Fitting a nanobody to a Sigma-70-like protein

A surface that mixes hydrocarbon with charge poses an awkward problem: a binder has to cover the nonpolar side chains without cutting their charged neighbours off from water or another partner. The site here was a mostly helical surface of that kind, on a Sigma-70-like protein from the Terrabacteria group. Nothing was measured at the bench, so every structure and binding outcome below is a prediction.

Target sequence: MLDEAERRYRSGEILRLIAGDLGVSRQRLAERLRDRGVRLRGEQPSPEQVLEMCRRYEQGESLARVGAKVGFNASTVRTNLLRAGVALRDPHGRER

Starting nanobody: QVQLVETGGGLVQPGGSLRLSCAASGFTISSHFMGWARQVPGKGLEWVSYIFPGGYIDYQDSVKGRFTISRDNAKSTVYLQMNSLKPEDTAVYYCATALYDPSRGISFFSWGQGTQVTVSS

This is the structural model for those sequences.
Amino acid sequence: MLDEAERRYRSGEILRLIAGDLGVSRQRLAERLRDRGVRLRGEQPSPEQVLEMCRRYEQGESLARVGAKVGFNASTVRTNLLRAGVALRDPHGRER
Amino acid sequence: QVQLVETGGGLVQPGGSLRLSCAASGFTISSHFMGWARQVPGKGLEWVSYIFPGGYIDYQDSVKGRFTISRDNAKSTVYLQMNSLKPEDTAVYYCATALYDPSRGISFFSWGQGTQVTVSS
């Protein structure tokens, strides 16, 4: 089921159509595809979400915890922190 | 003092083009998020396009292929080239940057005054 949804999405189908065929919300399907490592088209953190990632990270939260709070995986958080000019901490010395 | 001033709006026919300019002062634009948002009549504010310090650019799906964001760091100016304009692009367009408030420990957006774009036959 998710393998076919992923294949349809990668072939160019819009997420809303695929979710409708599966009888689930677009949001739920997007979360499932993200959990499988699929990068969604036009689905980047909003500027507001990036600012929130920066705030939480600079207050000491780990990449994973920031991601759990804002709704993105840790690799997406890392990418957007770097795009925003935030210096990342040493993983061994700063990750919590 | 941070200041953003938008220019270049106006009335244009469907299919036409406009170039918006955002003149920035009080900070270095290459080291800040810079973006364009619009307020369509009867709707809320929505992001149109933006550029991050590292050069990453994104566009709202409805404007991809028609609009192009760029910046000229020497002139402290951000541009939005808008081609193939449609009536649904009618809105007030605002330039924005992200700033940090050390007294509150938060980042926030600072906005210009806006420039009206009207696409009408």

Residues are numbered sequentially along each chain, not by an antibody scheme. In the starting model, binder F33, W47, Y50 and F109 gathered around target P47, and W47 also hydrogen-bonded to target E48. Binder F52, P53 and Y56, in CDR2, lay against target Q44, V50, R83 and A84, while A98 and F109, in CDR3, met target L51. Each mutant was made from, and compared with, the best design so far, called the baseline.

1. Carrying Y56E, the nanobody was predicted to bind far more weakly than the baseline. The CDR2 tyrosine had rested against target Q44 and R83, and the mutant could not be placed reliably. A glutamate near an arginine looks attractive on paper, but a salt bridge needs suitable geometry, and here it may not have made up for the lost ring.

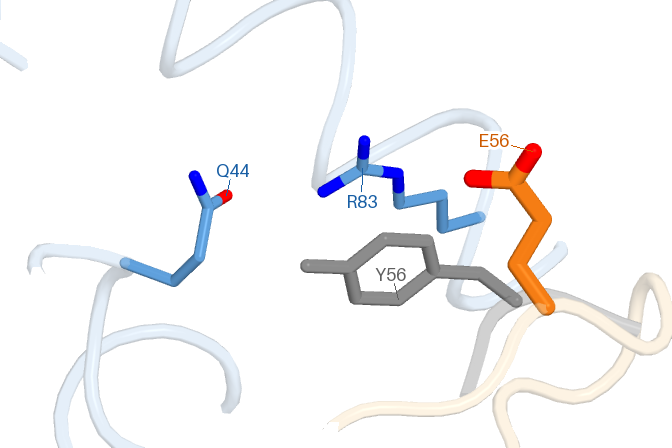
Y56E, overlaid on the earlier pose near target Q44 and R83, with the old side chain gray, the new one orange and target residues blue. Only one of the repeated predictions is pictured each time, with dashes for its possible hydrogen bonds; some don't hold up in repeat predictions, and the text doesn't count them.

2. Predicted affinity following F108L turned out much lower. This CDR3 phenylalanine only grazed target L51, yet with leucine the model settled on no clear binding mode. So slight a contact does not explain so large a loss.

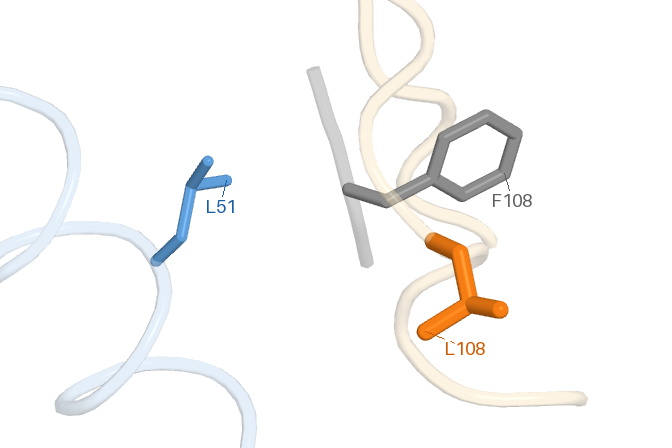
F108L beside target L51.

3. With Y50H, F108N and F109S together, binding was expected to decrease sharply. Binder Y50 had covered target P47, F108 had brushed L51, and F109 had lain across P47, E48 and L51. No dependable complex emerged. Trading these rings for smaller, more polar groups plausibly uncovered the nonpolar patch, though the blame cannot be divided among the changes.

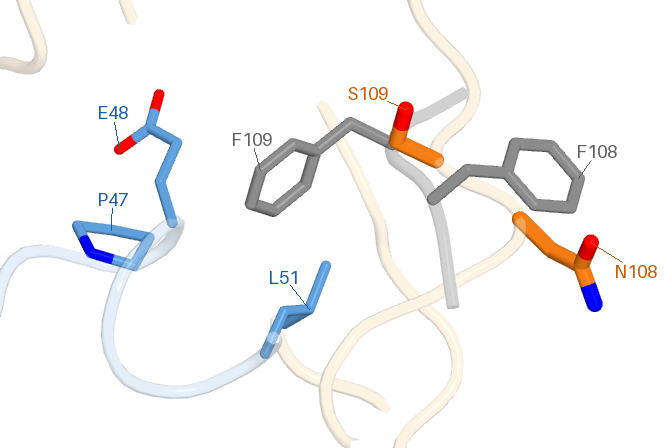
F109S and F108N, overlaid on the earlier pose near target P47, E48 and L51.

4. The effect of P53D on computed binding was strongly negative. The CDR2 proline had sat against target A84, and with aspartate the binder's position became uncertain. An alanine methyl group offers a carboxylate nothing in return for shedding water, and removing proline may also have loosened the loop.

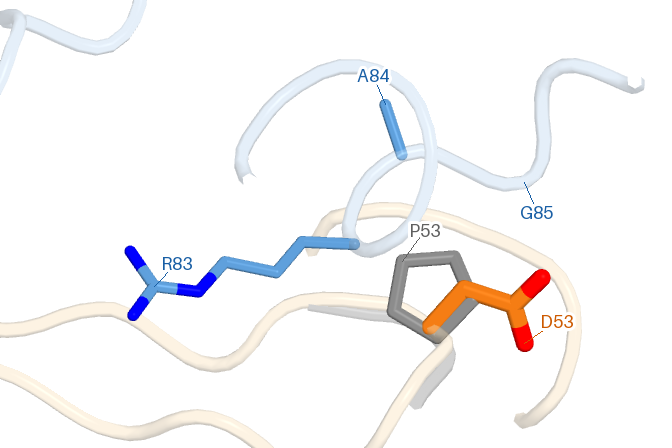
P53D, overlaid on the earlier pose near target R83, A84 and G85.

5. Carrying P53E, the nanobody was probably a weaker binder than the baseline. The loss was smaller than with aspartate, but again no trustworthy arrangement replaced the proline's contact with target A84. An extra methylene gives the charge more freedom to reach water, which might have softened the penalty.

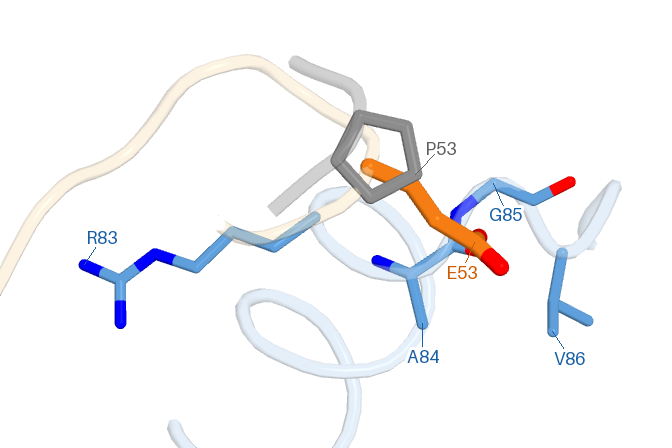
P53E, overlaid on the earlier pose near target R83, A84, G85 and V86.

6. Modelled affinity following D58L, S107F and F109Y turned out far lower. Binder D58 in CDR2 had only skimmed target Q44, and S107 in CDR3 had skimmed L51, whereas F109 was well seated on P47, E48 and L51. The mutant's placement was unresolved. A new hydroxyl at 109 could have been unwelcome, but either of the other changes might equally have been responsible.

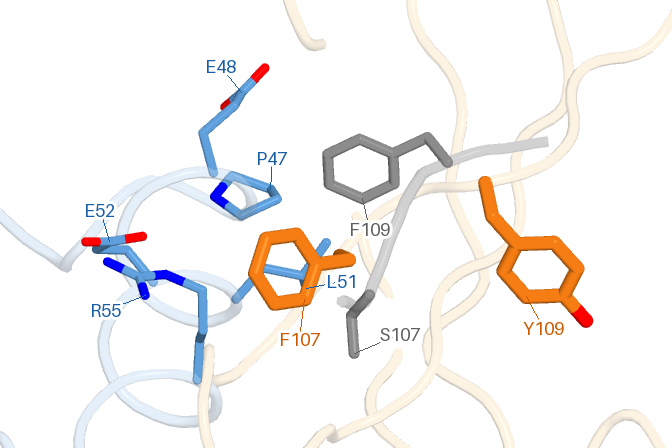
F109Y and S107F, overlaid on the earlier pose near target P47, E48, L51, E52 and R55.

7. With Y56T, binding was expected to fall well below the baseline. Threonine kept a hydroxyl but gave up the ring that had reached target Q44 and R83, and the model found no convincing fit. A short, branched side chain apparently could not stand in for tyrosine in this setting.

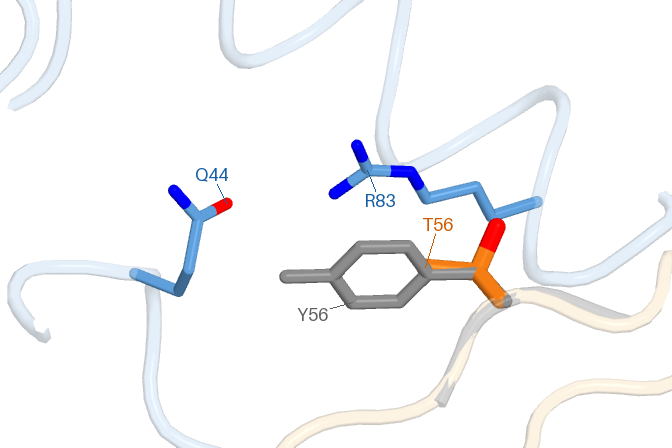
Y56T, overlaid on the earlier pose near target Q44 and R83.

8. The joint effect of Y50L, Y56V and A98S on predicted binding was strongly negative. The original binder residues had touched target P47, the Q44 and R83 pair, and L51, respectively, and the mutant could not be positioned with any certainty. Valine resembles the threonine just tried, but the loss of the ring at 50 or the new polarity at 98 could also have contributed.

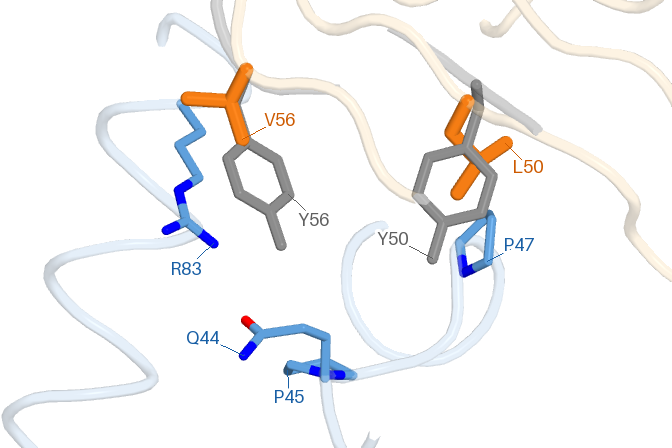
Y56V and Y50L, overlaid on the earlier pose near target Q44, P45, P47 and R83.

9. Carrying A98M, the nanobody was predicted to bind more strongly, and it became the new baseline. Like alanine, the methionine in CDR3 leaned on target L51, but its long, flexible, nonpolar chain probably filled the space better. Hydrogen bonds also appeared further along the loop, from the backbone of binder G105 to target Q59 and from both backbone and side chain of binder S107 to target E58. Part of the gain may therefore have come from CDR3 settling differently.

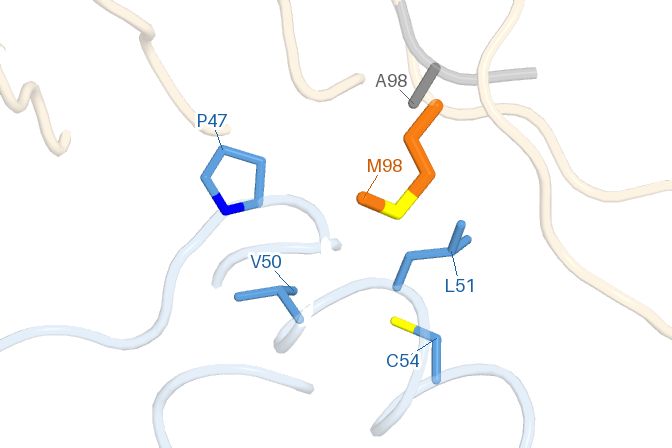
A98M among target P47, V50, L51 and C54.

10. Computed affinity following P53Q, R104T and G105K turned out much lower. Binder Q53 only brushed target R83 and A84, much as proline had in this baseline, and also grazed G85. In CDR3, T104 lost the arginine's faint contact with target Q59, while K105 lost the glycine's backbone hydrogen bond to Q59 and merely skimmed E58. Glycine and proline both have unusual backbone preferences, so altered loop shapes are a reasonable, if unproven, explanation.

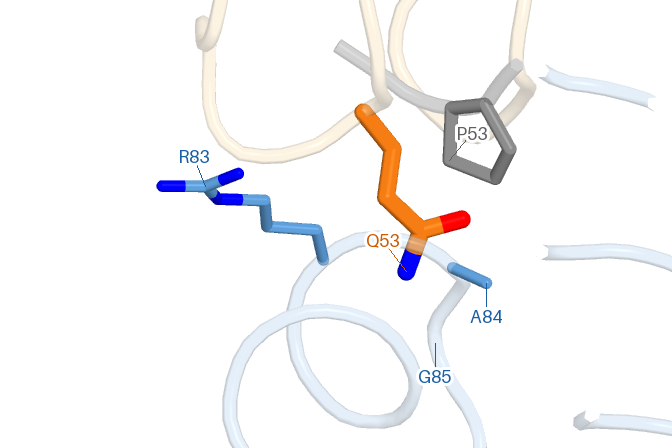
P53Q near target R83, A84 and G85.

11. With Y56P, binding was expected to decrease greatly. The tyrosine had still been resting on target R83, and no reliable complex was obtained without it. Proline has no side-chain group to hydrogen-bond with arginine, and its constrained backbone may have distorted CDR2.

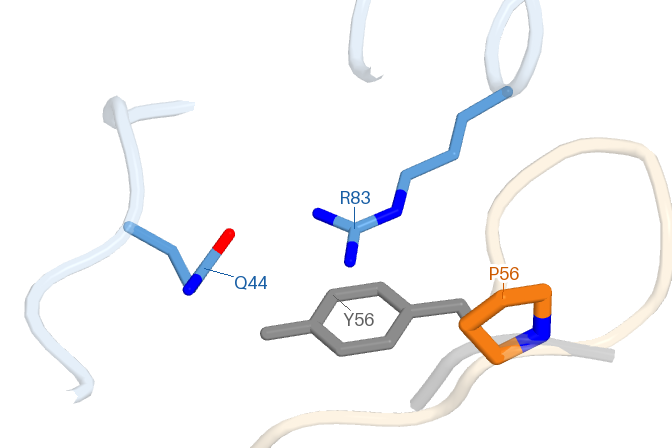
Y56P, overlaid on the earlier pose near target Q44 and R83.

12. The effect of S107Y on predicted binding was positive, and the change was carried forward with M98. Serine's hydrogen bonds to target E58 gave way to a ring lying across target L51, C54, R55 and E58, with a backbone hydrogen bond to R55. Binder Y100 meanwhile picked up a hydrogen bond to E58. Tyrosine probably suited this spot because it can cover both nonpolar residues and the hydrocarbon stems of charged ones while keeping a polar tip. Phenylalanine had appeared here in mutant 6, but alongside other changes and before M98, so that was no clean test of the ring.

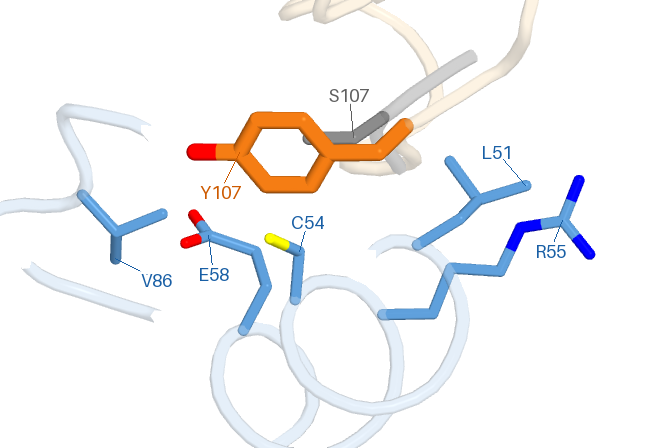
S107Y against target L51, C54, R55, E58 and V86.

13. Carrying Y50T, G54A and Y107R, the nanobody was probably a far weaker binder than the baseline. The changes removed the ring over target P47, added a methyl where binder G54 had grazed target R83, and replaced the newly gained tyrosine. The model gave no firm placement. Arginine at 107 might have been repelled by target R55, but the loss of either ring could also account for the result.

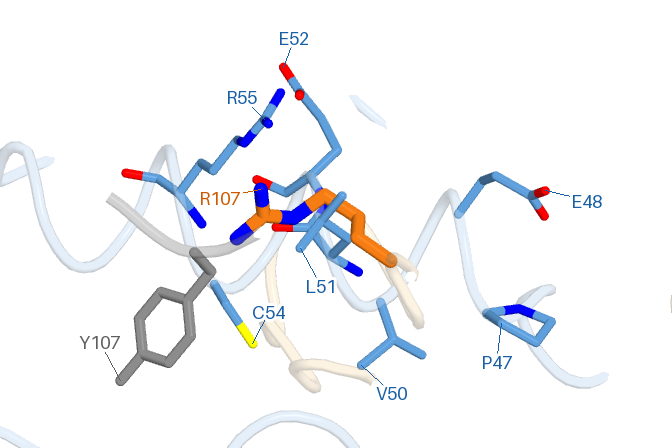
Y107R, overlaid on the earlier pose near target P47, E48, V50, L51, E52, C54 and R55.

14. Predicted affinity following M98F turned out far lower. Methionine had fitted against target L51, whereas phenylalanine left the binding mode undefined. Since alanine was tolerated and methionine preferred, the likely issue was shape: a flexible chain can bend into a space that a rigid, wide ring cannot enter.

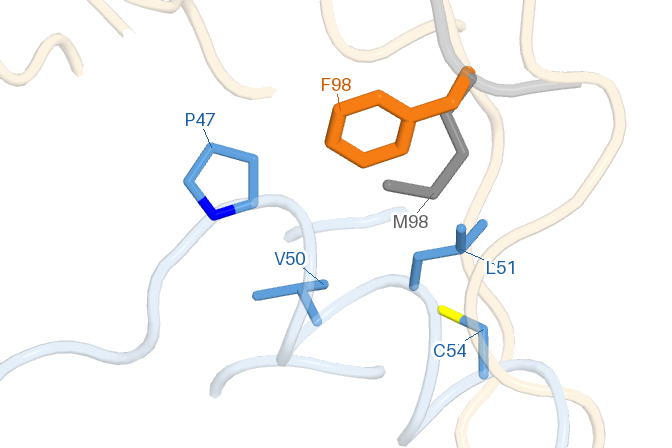
M98F, overlaid on the earlier pose near target P47, V50, L51 and C54.

15. With P53L, Y56F and Y107W, binding was expected to drop steeply. The original binder residues had met target A84, R83 and the stretch from L51 to E58, respectively, and the mutant had no well-defined position. Each substitution looks mild, but together they removed a backbone constraint and both tyrosine hydroxyls while enlarging a ring. Which of these mattered was not resolved.

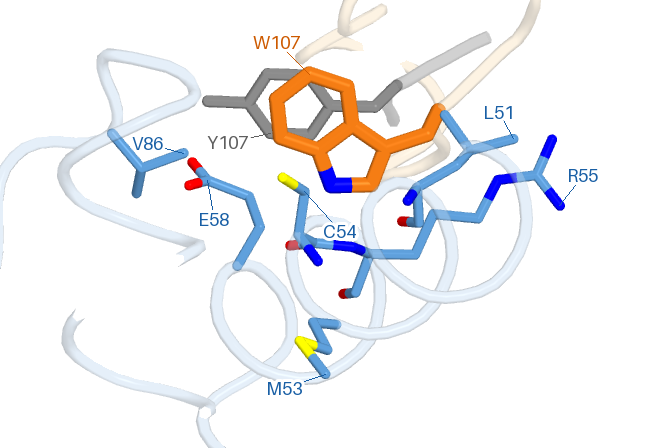
Y107W, overlaid on the earlier pose near target L51, M53, C54, R55, E58 and V86.

16. The joint effect of Y56S, Y100R and F108A on computed binding was positive, and all three entered the baseline. In CDR3, Y100 had touched and hydrogen-bonded to target E58. R100 instead formed a salt bridge with it, lay along target L51 and C54, and hydrogen-bonded to the backbone of A84. In CDR2, S56 replaced ring packing on target R83 with a hydrogen bond, and binder D58 gained a salt bridge to the same arginine. Binder A108 only brushed target L51. Binder M98 extended its contacts to target P47 and V50, while Y107 lost its backbone hydrogen bond to R55. Better charge pairing may have driven the gain, though no single change can be credited from this mutant. Despite the earlier losses at 56 and 108, neither ring was indispensable in this combination.

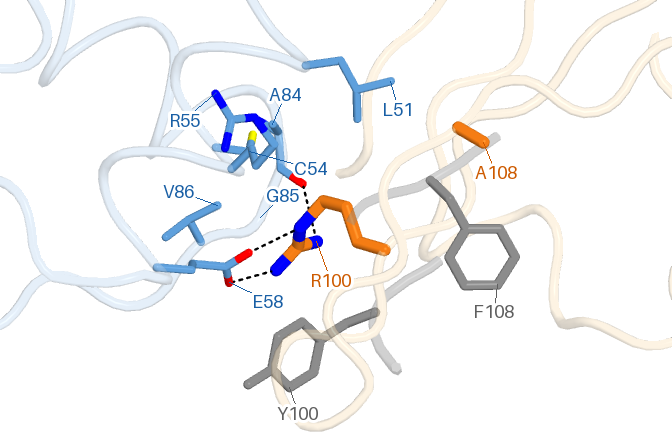
Y100R and F108A near target L51, C54, R55, E58, A84, G85 and V86.

17. Carrying the reversion R100Y, the nanobody was predicted to bind far more weakly. Arginine had linked target E58, L51, C54 and the A84 backbone, and without it the complex could not be modelled with confidence. Tyrosine had served in earlier baselines, so the result suggests that the design bearing S56 and A108 depended on arginine's reach and charge. It does not show that Y100R alone would have helped.

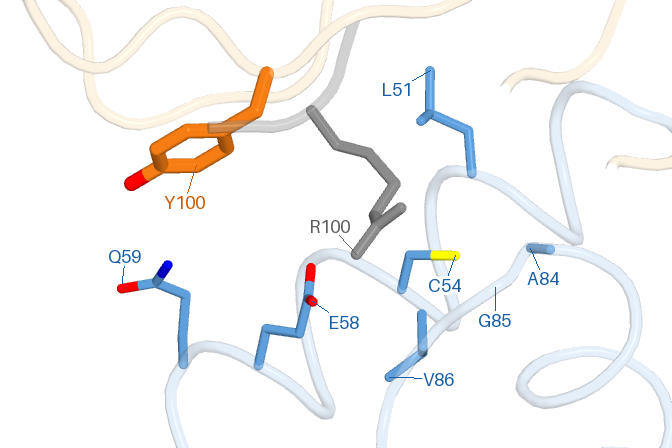
R100Y, overlaid on the earlier pose near target L51, C54, E58, Q59, A84, G85 and V86.

18. Modelled affinity following Y59I turned out essentially unchanged, and the baseline was kept. Neither tyrosine nor isoleucine at this CDR2 position made lasting contact with the target, consistent with a side chain outside the interface.

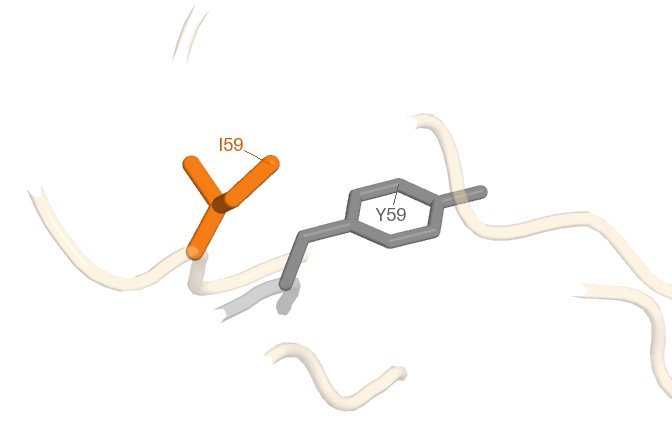
Y59I, with no target residue close enough to be drawn.

The best design overall was mutant 16, carrying Y56S, A98M, Y100R, S107Y and F108A. It was predicted to bind far better than the starting nanobody, and its interface was modelled with confidence.

Final nanobody: QVQLVETGGGLVQPGGSLRLSCAASGFTISSHFMGWARQVPGKGLEWVSYIFPGGSIDYQDSVKGRFTISRDNAKSTVYLQMNSLKPEDTAVYYCATMLRDPSRGIYAFSWGQGTQVTVSS

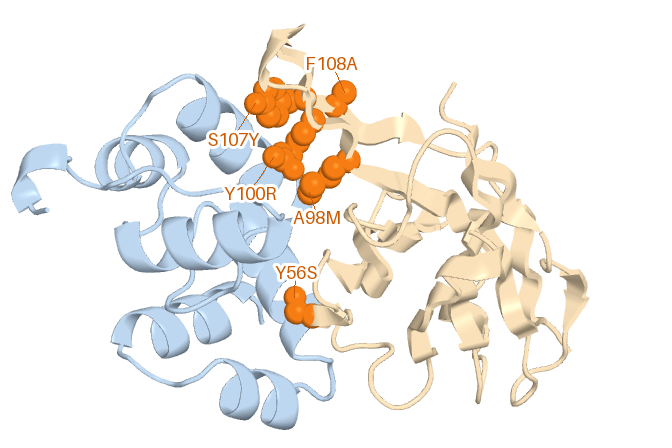
The whole final complex, with the target pale blue, the binder pale orange and the side chains that differ from the start as orange spheres.

For this target, the predictions favored a closely fitted nonpolar core with polar partners around it. Binder F33, W47, Y50 and F109 covered target P47, with W47 hydrogen-bonding to E48 and F109 reaching L51, while F52 and P53 covered V50, R83 and A84. Position 98 did best with flexible, nonpolar methionine against target P47, V50 and L51. Position 107 suited tyrosine, which lay along the helix from L51 to E58 and, in the final model, hydrogen-bonded to E58.

Around that core, the predictions favored arginine at 100 to pair with target E58 and reach the A84 backbone, and serine at 56 with aspartate at 58 to engage target R83. The final model also had binder P102 against target E58 and a salt bridge from framework D61 to target R26, though neither position was varied.

The predictions disfavored acidic residues at 53, phenylalanine at 98, leucine at 108, and glutamate, threonine or proline at 56. Every mutant that altered Y50 or F109 also fared badly, although always in company with other changes. Serine at 56 and alanine at 108 were favored only together with R100, so those three are best treated as a set.